Designing a minibinder against a Georgenia flavodoxin-like domain-containing protein

Target sequence: MGAVVVYESELGNTAAVARAVTEGLGTALDVELLDVATAPPPHEVVAQVLVVGGPTHALGMSRPSTRRDAAARGGRVVTTGIREWLGSSGPLSLPVTAFDTHVRHPDLPGHAGRKAARVLLRLGAELLTEPESFYVRDAEGPLLPGELERARDWGRRIGALAARDPAAGPPSPEEKT

Starting binder sequence: MFKNLEEILDFLKEEGFYYDFTDEQYESAKKYVEMNPYRDYDFLKEFILYIKEIGAKLYFKEDDDDDIIPVV

A model of the two together, with the target as the first chain:
Amino acid sequence: MGAVVVYESELGNTAAVARAVTEGLGTALDVELLDVATAPPPHEVVAQVLVVGGPTHALGMSRPSTRRDAAARGGRVVTTGIREWLGSSGPLSLPVTAFDTHVRHPDLPGHAGRKAARVLLRLGAELLTEPESFYVRDAEGPLLPGELERARDWGRRIGALAARDPAAGPPSPEEKT
Amino acid sequence: MFKNLEEILDFLKEEGFYYDFTDEQYESAKKYVEMNPYRDYDFLKEFILYIKEIGAKLYFKEDDDDDIIPVV
């Protein structure tokens, strides 16, 4: 049992952050890093923590049209993003967090990681720590200086939090006696 | 591409935003959109900056902020 990181990336920046987060998590937990295209539905994930990452597209999680625009800019063709992946899920209860990549200027509202976390919470998940944004200069990148180091530090913090006794989370309703 | 103001506003609602326009602000937003026929996602960014400039309120549903959401 360990961490599972599921990510969507068209232009490489979110994948780079996901790898850095995985490196940080790996100081405390075994980590499985999955492209969203091959991940099981969220409710089928068995882990001490699920971390979900995606790029911010047009104020939120990607859509088919925004993924077409990314592909036109030289990105990977992605047919199923984290929005659709989360939509495929039934209820779940494991600890979660999320991250996104986000253009720094202009700093528009809407962060894909925060929106992904909201969906996970509506599905019944527990938020382990606040979602995090990692900043790129432009949609194509690069990540701003220091962001990969910050992603590794964030991954270490998540790993430390999740590696403490998993049963020390909120009391289970079934154990009320 | 967004066809008109209504499509942009529907998109904002779908992303969890809602807005509070006066009649004057609504007409200004509509005119701004109509004068810019190439309405891709880069235009959406310019539109959000425009409505902030004219004093329109844009809220994130989950932020509980009654004031304009900070846009740079």
């Amino acid at each position: 049992m360990g961490a599972v990181v599921v990510y969507e990336s068209e232009l490489g920046n979110t994948a780079a952050v996901a790898r850095a987060v995985t490196e940080g998590l790996g100081t405390a937990l075994d980590v499985e890093l999955l492209d969203v295209a091959t991940a099981p539905p969220p409710h089928e994930v068995v882990a001490q923590v699920l971390v979900v990452g995606g790029p911010t597209h047009a104020l939120g999680m990607s859509r088919p049209s925004t993924r077409r625009d990314a592909a036109a800019r030289g990105g990977r063709v992605v047919t199923t993003g984290i929005r659709e992946w989360l939509g495929s899920s039934g209820p779940l209860s494991l600890p979660v967090t999320a991250f996104d990549t986000h253009v720094r200027h202009p700093d528009l509202p809407g962060h894909a990681g925060r929106k992904a976390a909201r969906v996970l919470l509506r599905l019944g998940a527990e938020l382990l720590t606040e979602p995090e944004s990692f900043y790129v200069r432009d949609a194509e990148g690069p990540l701003l200086p220091g962001e990969l180091e910050r992603a590794r530090d964030w991954g270490r913090r998540i790993g430390a939090l999740a590696a403490r006794d998993p049963a020390a989370g909120p009391p289970s309703p079934e154990e009320k006696t | 591409m967004f066809k008109n103001l209504e499509e942009i506003l529907d998109f904002l609602k779908e992303e969890g935003f809602y807005y509070d326009f006066t009649d004057e602000q609504y007409e200004s937003a509509k005119k701004y959109v109509e004068m810019n026929p190439y309405r891709d996602y880069d235009f959406l960014k310019e539109f959000i900056l425009y409505i902030k400039e004219i004093g329109a309120k844009l809220y994130f549903k989950e932020d509980d902020d009654d004031d304009i959401i900070p846009v740079v």

Every structure described here, and every gain, loss or lack of effect, is a computed prediction and not a measurement.

Variant 1. D42L/K45Y is predicted to bind better than the starting design, which cannot be placed reliably on the target. Both changes lie in the binder's third helix. Leu42 now rests against the target's Arg73 and Ala139. Tyr45 lies among the target's Leu59, Val103, Pro106 and Leu108 and hydrogen-bonds to the Leu59 backbone. Replacing two charged side chains with greasier ones plausibly suits this largely nonpolar surface, though their contributions cannot be separated. This variant becomes the baseline.

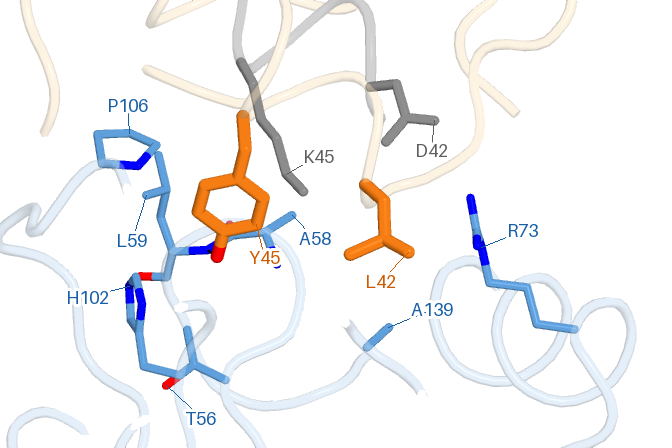
D42L/K45Y near the target's Leu59, Arg73, Pro106 and Ala139, with old side chains in gray, new ones in orange and target residues in blue. Here and below, any dashes link polar atoms that lie close in one sampled model; some don't hold up in repeat predictions, and the text doesn't count them.

Variant 2. Y41H/L44F, also in the third helix, is expected to hurt. The binder's Tyr41 touches the target's His57, Ala58, Thr66 and Asp69, whereas the smaller His41 keeps only His57, Thr66 and a backbone hydrogen bond to Asp69. Phe44 meets the same target residues as Leu44, namely Ala58 and Leu59. Reduced coverage at position 41 may be the cost, but either change could be responsible. The baseline stays.

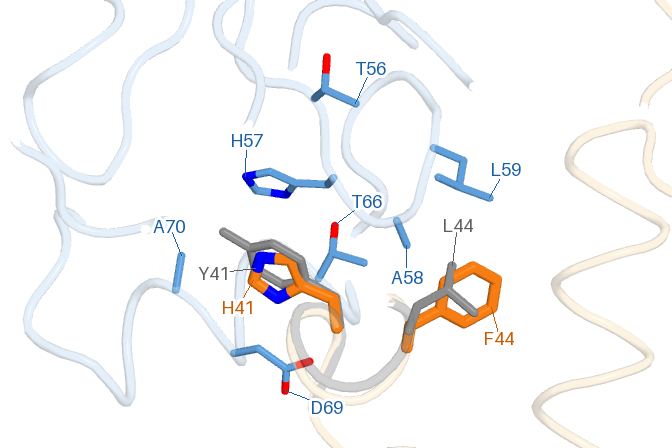
Y41H/L44F beside the target's His57, Ala58, Leu59, Thr66 and Asp69.

Variant 3. With E15K/Y45I, predicted binding is greatly reduced, and no dependable binding mode remains. In the baseline, Glu15 of the binder's first helix forms salt bridges with the target's Arg63, Arg83 and Lys115. Lysine would bring a positive charge into this positive cluster, a likely source of repulsion. Ile45 also gives up the tyrosine ring that lies against the target's Leu59 and Pro106, so the blame cannot be assigned to one change.

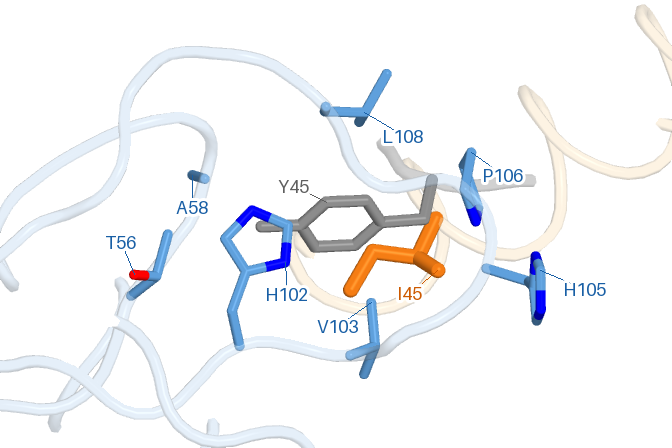
Y45I with the target's Val103, His105, Pro106 and Leu108.

Variant 4. M1N/Y45W is predicted to be harmful, and the binder's placement becomes uncertain. The binder's Met1 bonds to the target's Asp69 through its backbone, which asparagine could in principle do as well. Tryptophan at 45 may be too bulky for the space that tyrosine occupies between the target's Leu59 and Pro106, although an effect of Asn1 cannot be excluded.

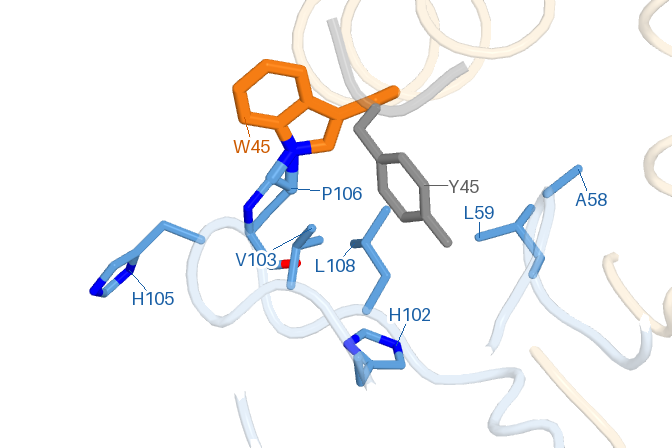
Y45W with the target's Leu59, Val103, Pro106 and Leu108.

Variant 5. V71T, in a loop at the binder's C-terminus, is predicted to bind worse. Val71 sits against the target's Pro109, while Thr71 leaves it and only grazes the target's Glu130. The binder's Phe60 also loses Pro109 and its Tyr45 loses packing against Leu59, although some new contacts form. Threonine is about the size of valine but carries a hydroxyl, so the result suggests that the proline favors a nonpolar neighbor.

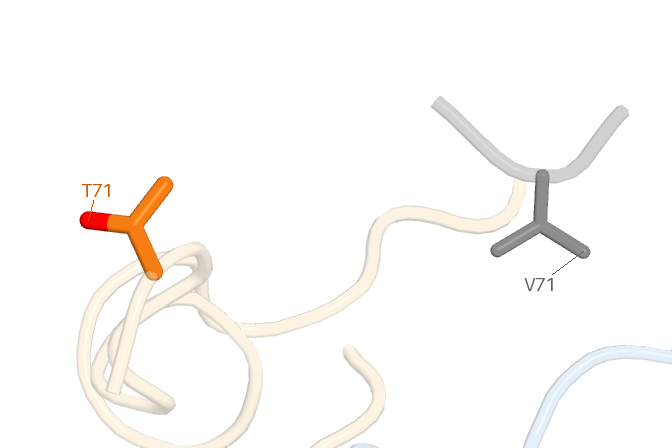
V71T, with the old binder laid onto the new pose and no target residue near enough to be drawn.

Variant 6. E15W/L42P is expected to hurt badly, and the model no longer settles on a trustworthy complex. Tryptophan cannot replace the salt bridges from the binder's Glu15 to the target's Arg63, Arg83 and Lys115. Proline removes the leucine that touches the target's Arg73 and Ala139, and it may also distort the binder's third helix. Either could account for the loss.

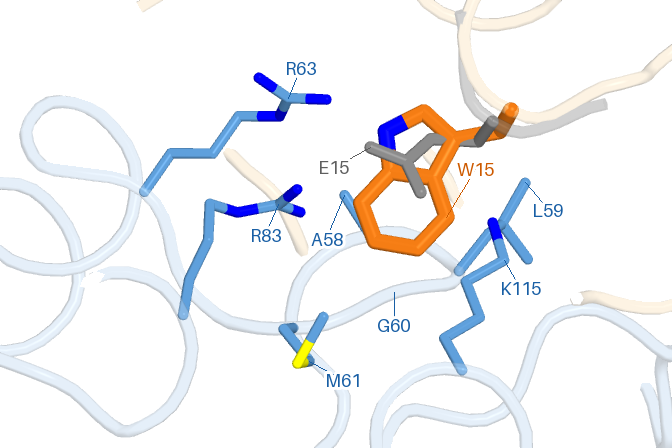
E15W, with the variant laid onto the earlier design's pose, near the target's Arg63, Arg83 and Lys115.

Variant 7. Predicted binding is reduced by E62H, which leaves the docking in doubt. Glu62, in a binder loop, lies along the target's Arg118 and forms a salt bridge with it. Histidine is shorter and mostly neutral. Because this change stands alone, it is good evidence that the glutamate matters, probably by offering negative charge to a basic target helix.

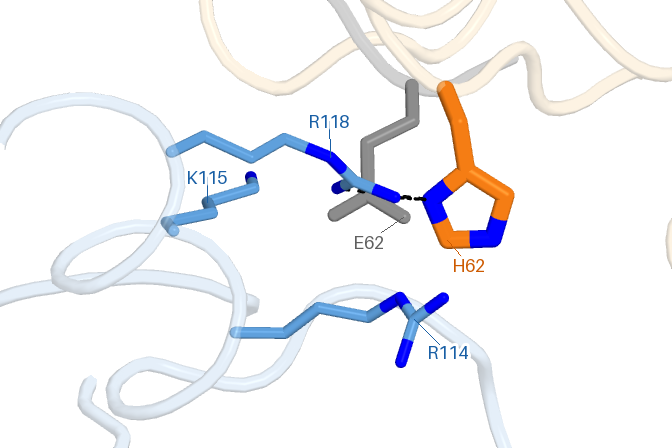
E62H facing the target's Arg114, Lys115 and Arg118.

Variant 8. Y41K/Y45S is predicted to bind far worse, with no reliable arrangement on the target. Two rings disappear from the binder's third helix at once: one covering the target's His57, Ala58 and Thr66, the other its Leu59, Val103, Pro106 and Leu108. A flexible lysine and a small serine probably cannot replace that much buried surface.

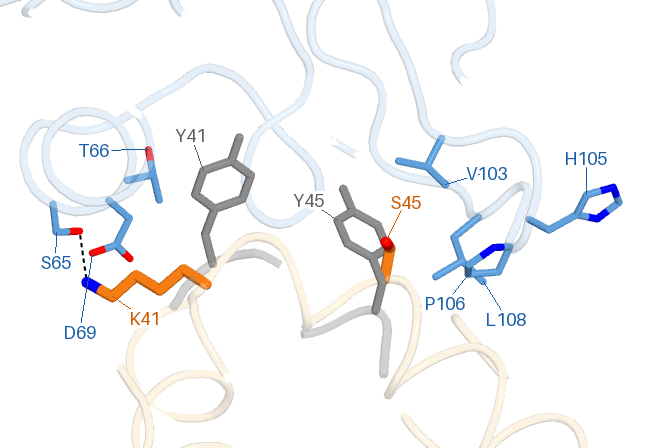
Y41K/Y45S with the target's Thr66, Asp69, Val103, Pro106 and Leu108.

Variant 9. Y41N/E62T is also predicted to be harmful, and again the binder has no well-defined position. Asparagine offers much less surface than Tyr41 to the target's His57 and Thr66, and threonine cannot form the salt bridge to the target's Arg118. Since losing Glu62 is enough to hurt in variant 7, this pair says little about position 41 alone. The baseline is still variant 1.

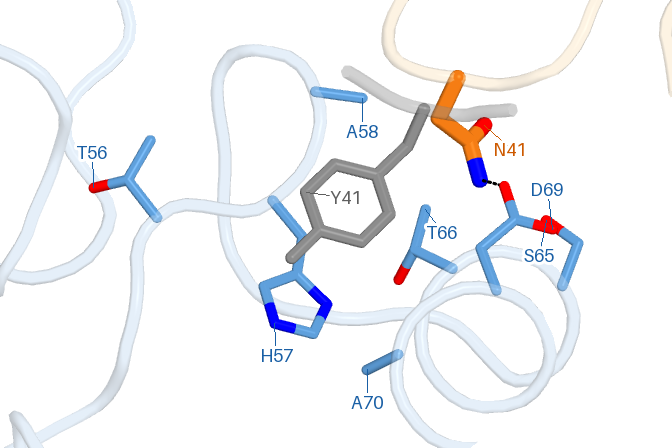
Y41N beside the target's His57, Ala58, Thr66 and Asp69.

Variant 10. With F11W, in the binder's first helix, predicted binding is greatly improved. Phe11 lies against the target's Ala58, Arg63 and Thr66. Trp11 keeps all three contacts and adds a hydrogen bond to the Ala58 backbone, which its indole NH can donate and a phenyl ring cannot. Nearby, the binder's Glu15 gains contact with the target's Leu59, while its Tyr41 loses Ala58. The larger ring and the added bond are the likely advantages in this setting. This variant becomes the baseline.

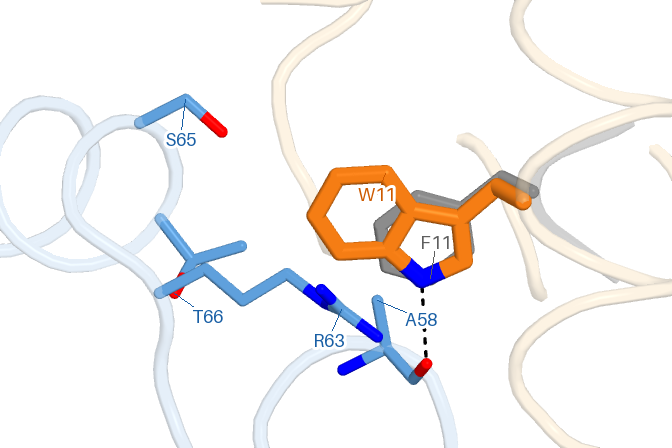
F11W against the target's Ala58, Arg63 and Thr66.

Variant 11. E15F is expected to hurt severely. Phe15 keeps the contact with the target's Leu59 but loses the salt bridges to Arg63, Arg83 and Lys115, along with a backbone hydrogen bond to Lys115. The binder's Phe60 and Val71 also slip off the target's Gly110 and Pro109, respectively. This change isolates position 15 and agrees with variants 3 and 6: the site appears to need negative charge, and nonpolar contact is no substitute.

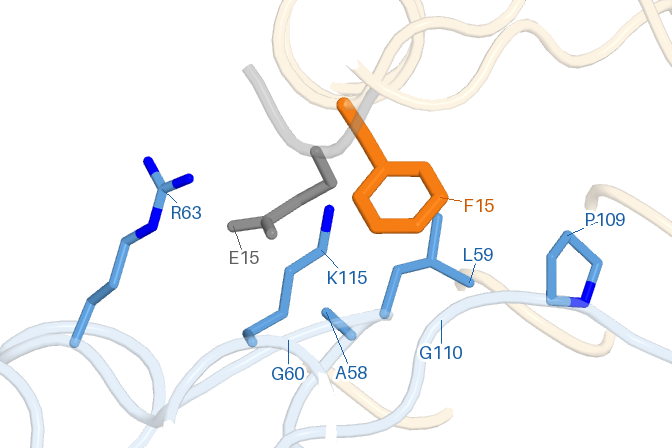
E15F with the target's Leu59, Arg63 and Lys115.

Variant 12. L44M/F60Y is predicted to be helpful. Met44 touches the target's Ala58 and Leu59 just as Leu44 does, and the binder's Ile48 now reaches Leu59 too. In the binder's second strand, Tyr60 keeps the contact that Phe60 makes with the target's Pro109 but loses Gly110. Flexible methionine may let the helix settle more closely around Leu59, but the contacts do not reveal which change helps. Both are carried into the new baseline.

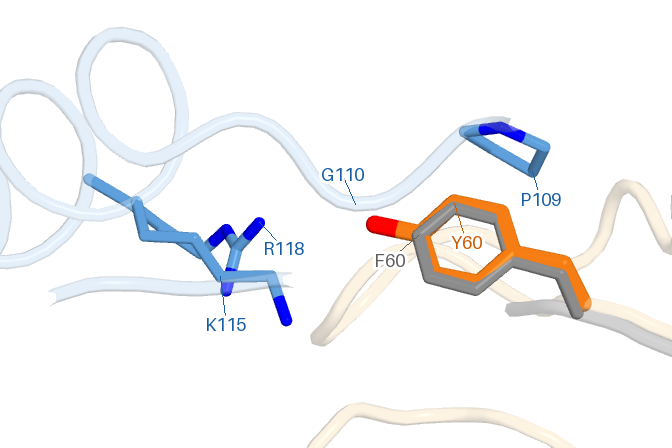
F60Y near the target's Pro109, Gly110, Lys115 and Arg118.

Variant 13. W11F/Y45K, which restores two starting residues, leaves predicted binding essentially unchanged. Phe11 loses the hydrogen bond to the target's Ala58, and Lys45 keeps only Pro106 of the tyrosine's four target neighbors. Meanwhile the binder's Tyr60 gains the target's Gly110 and Lys115, and its Asp63 gains a backbone hydrogen bond to Arg118. These may compensate, though the contacts do not fully explain the result, given variant 10. Evidently the value of Trp11 and Tyr45 depends on the rest of the binder. The baseline keeps both.

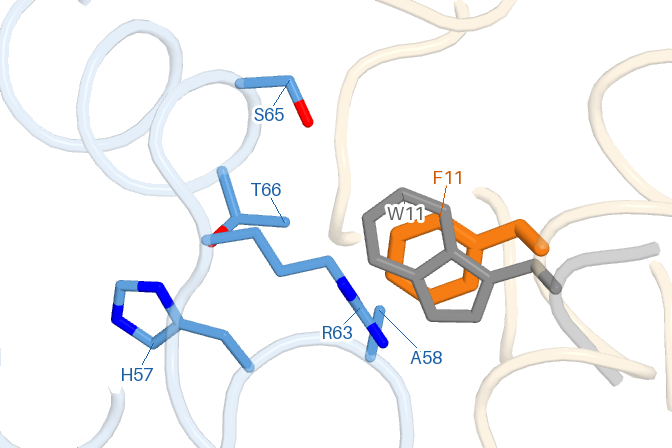
W11F against the target's Ala58, Arg63 and Thr66.

Variant 14. F2I/Y41R is predicted to be very harmful. The binder's Phe2 only brushes the target's Ala58, and Ile2 has no lasting contact. Arg41 retains the target's His57, Thr66 and Ala70 and adds salt bridges to Asp69 and Glu140, but it comes close to the like-charged Arg73. The binder's Met1 and Asp40 lose contacts with Asp69, and its Val71 loses Pro109. Repulsion and rearrangement may outweigh the new salt bridges, though Ile2 could also contribute.

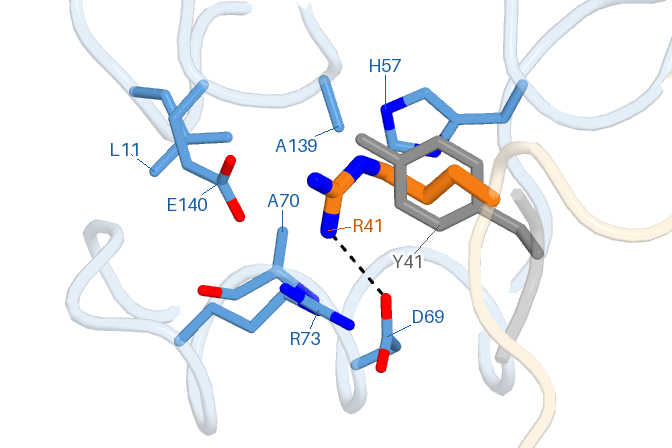
Y41R among the target's His57, Asp69, Ala70, Arg73 and Glu140.

Variant 15. E14D, in the binder's first helix, is predicted to be harmless but brings no gain. Glu14 has only a glancing contact with the target's Arg63, whereas Asp14 forms a salt bridge with it. That arginine already pairs with the binder's Glu15, so a second acidic partner may add little. The change is not kept.

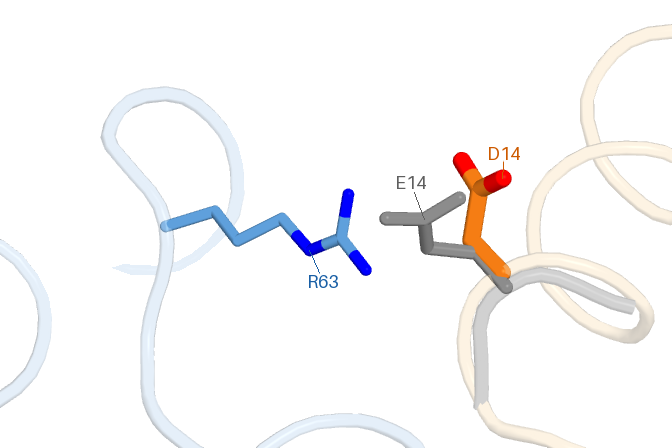
E14D next to the target's Arg63.

Variant 16. Predicted binding is about the same with Y45F. In this baseline, Tyr45 touches the target's Leu59, Val103, Pro106 and Leu108 without its earlier hydrogen bond. Phe45 touches His105 and Pro106 instead, and the binder's Leu49 loses Pro106. The hydroxyl therefore appears dispensable. Tyrosine, phenylalanine and the lysine of variant 13 all reach Pro106, which may be the contact that counts. Tyr45 stays in the baseline.

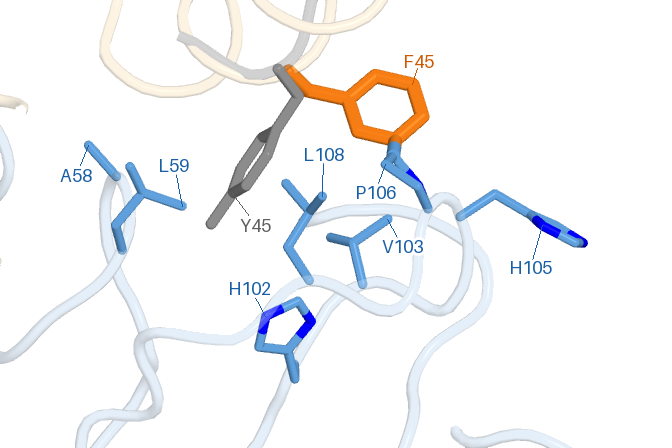
Y45F with the target's Leu59, Val103, His105, Pro106 and Leu108.

Variant 17. V71I is expected neither to help nor to hurt. Ile71 rests on the target's Pro109 as valine does, and the binder's Leu42 and Tyr45 pick up the target's Val103 and His102, respectively. Set beside V71T, this suggests that nonpolar character matters more here than an extra carbon. The baseline keeps Val71.

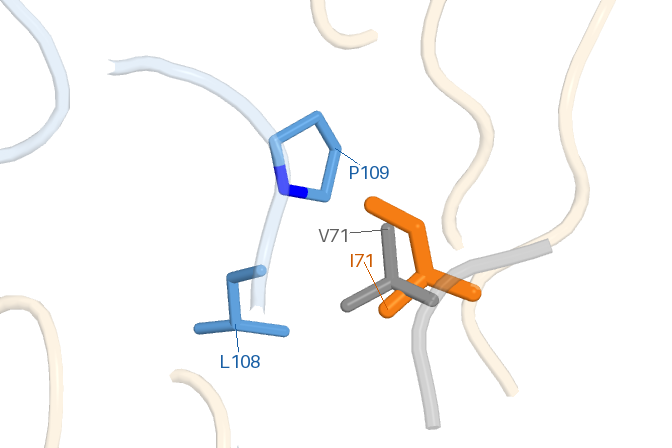
V71I near the target's Leu108 and Pro109.

The best design overall is variant 12, which carries F11W/D42L/L44M/K45Y/F60Y. It is predicted to bind far better than the starting design, and its interface is modelled with confidence.

Final binder sequence: MFKNLEEILDWLKEEGFYYDFTDEQYESAKKYVEMNPYRDYLFMYEFILYIKEIGAKLYYKEDDDDDIIPVV

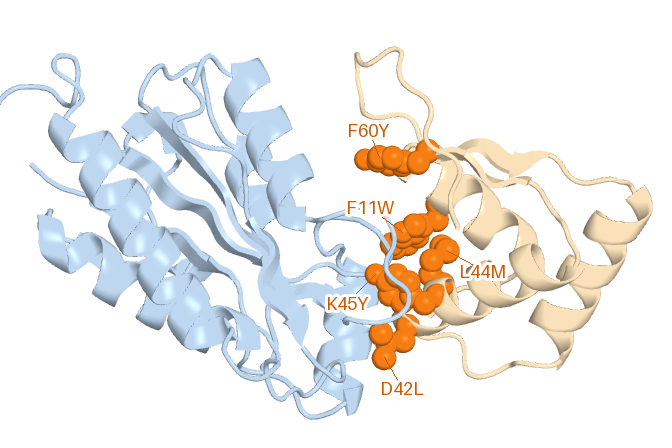
The final complex, with the target in pale blue, the binder in pale orange and the side chains that differ from the start as orange spheres.

For this target, the predictions favor a binder that covers a nonpolar patch and supplies acidic partners to the basic residues around it. The clearest needs are glutamate at binder position 15, facing the target's Arg63, Arg83 and Lys115, and glutamate at 62, facing Arg114 and Arg118. The binder's Asp40 and Asp63 extend this pattern to the target's Arg73 and Arg122, though neither is varied.

The nonpolar contacts center on the target's Ala58, Leu59 and the loop from Pro106 to Pro109. The predictions favor tryptophan at binder position 11, where it can hydrogen-bond to the Ala58 backbone, although phenylalanine serves in one combination. They favor keeping Tyr41 against the target's His57 and Thr66, with the caveat that every replacement comes paired with another change. Leu42, Met44 and Tyr60 each enter as half of a helpful pair. Position 45 accepts tyrosine or phenylalanine, and lysine in one setting, while position 71 takes valine or isoleucine.

The predictions argue against removing the charge at 15 or 62 and against a polar residue at 71. Less directly, they disfavor positive charge at 41, proline at 42, and isoleucine, serine or tryptophan at 45. An added salt bridge, as at position 14 or 41, does not by itself ensure better predicted binding.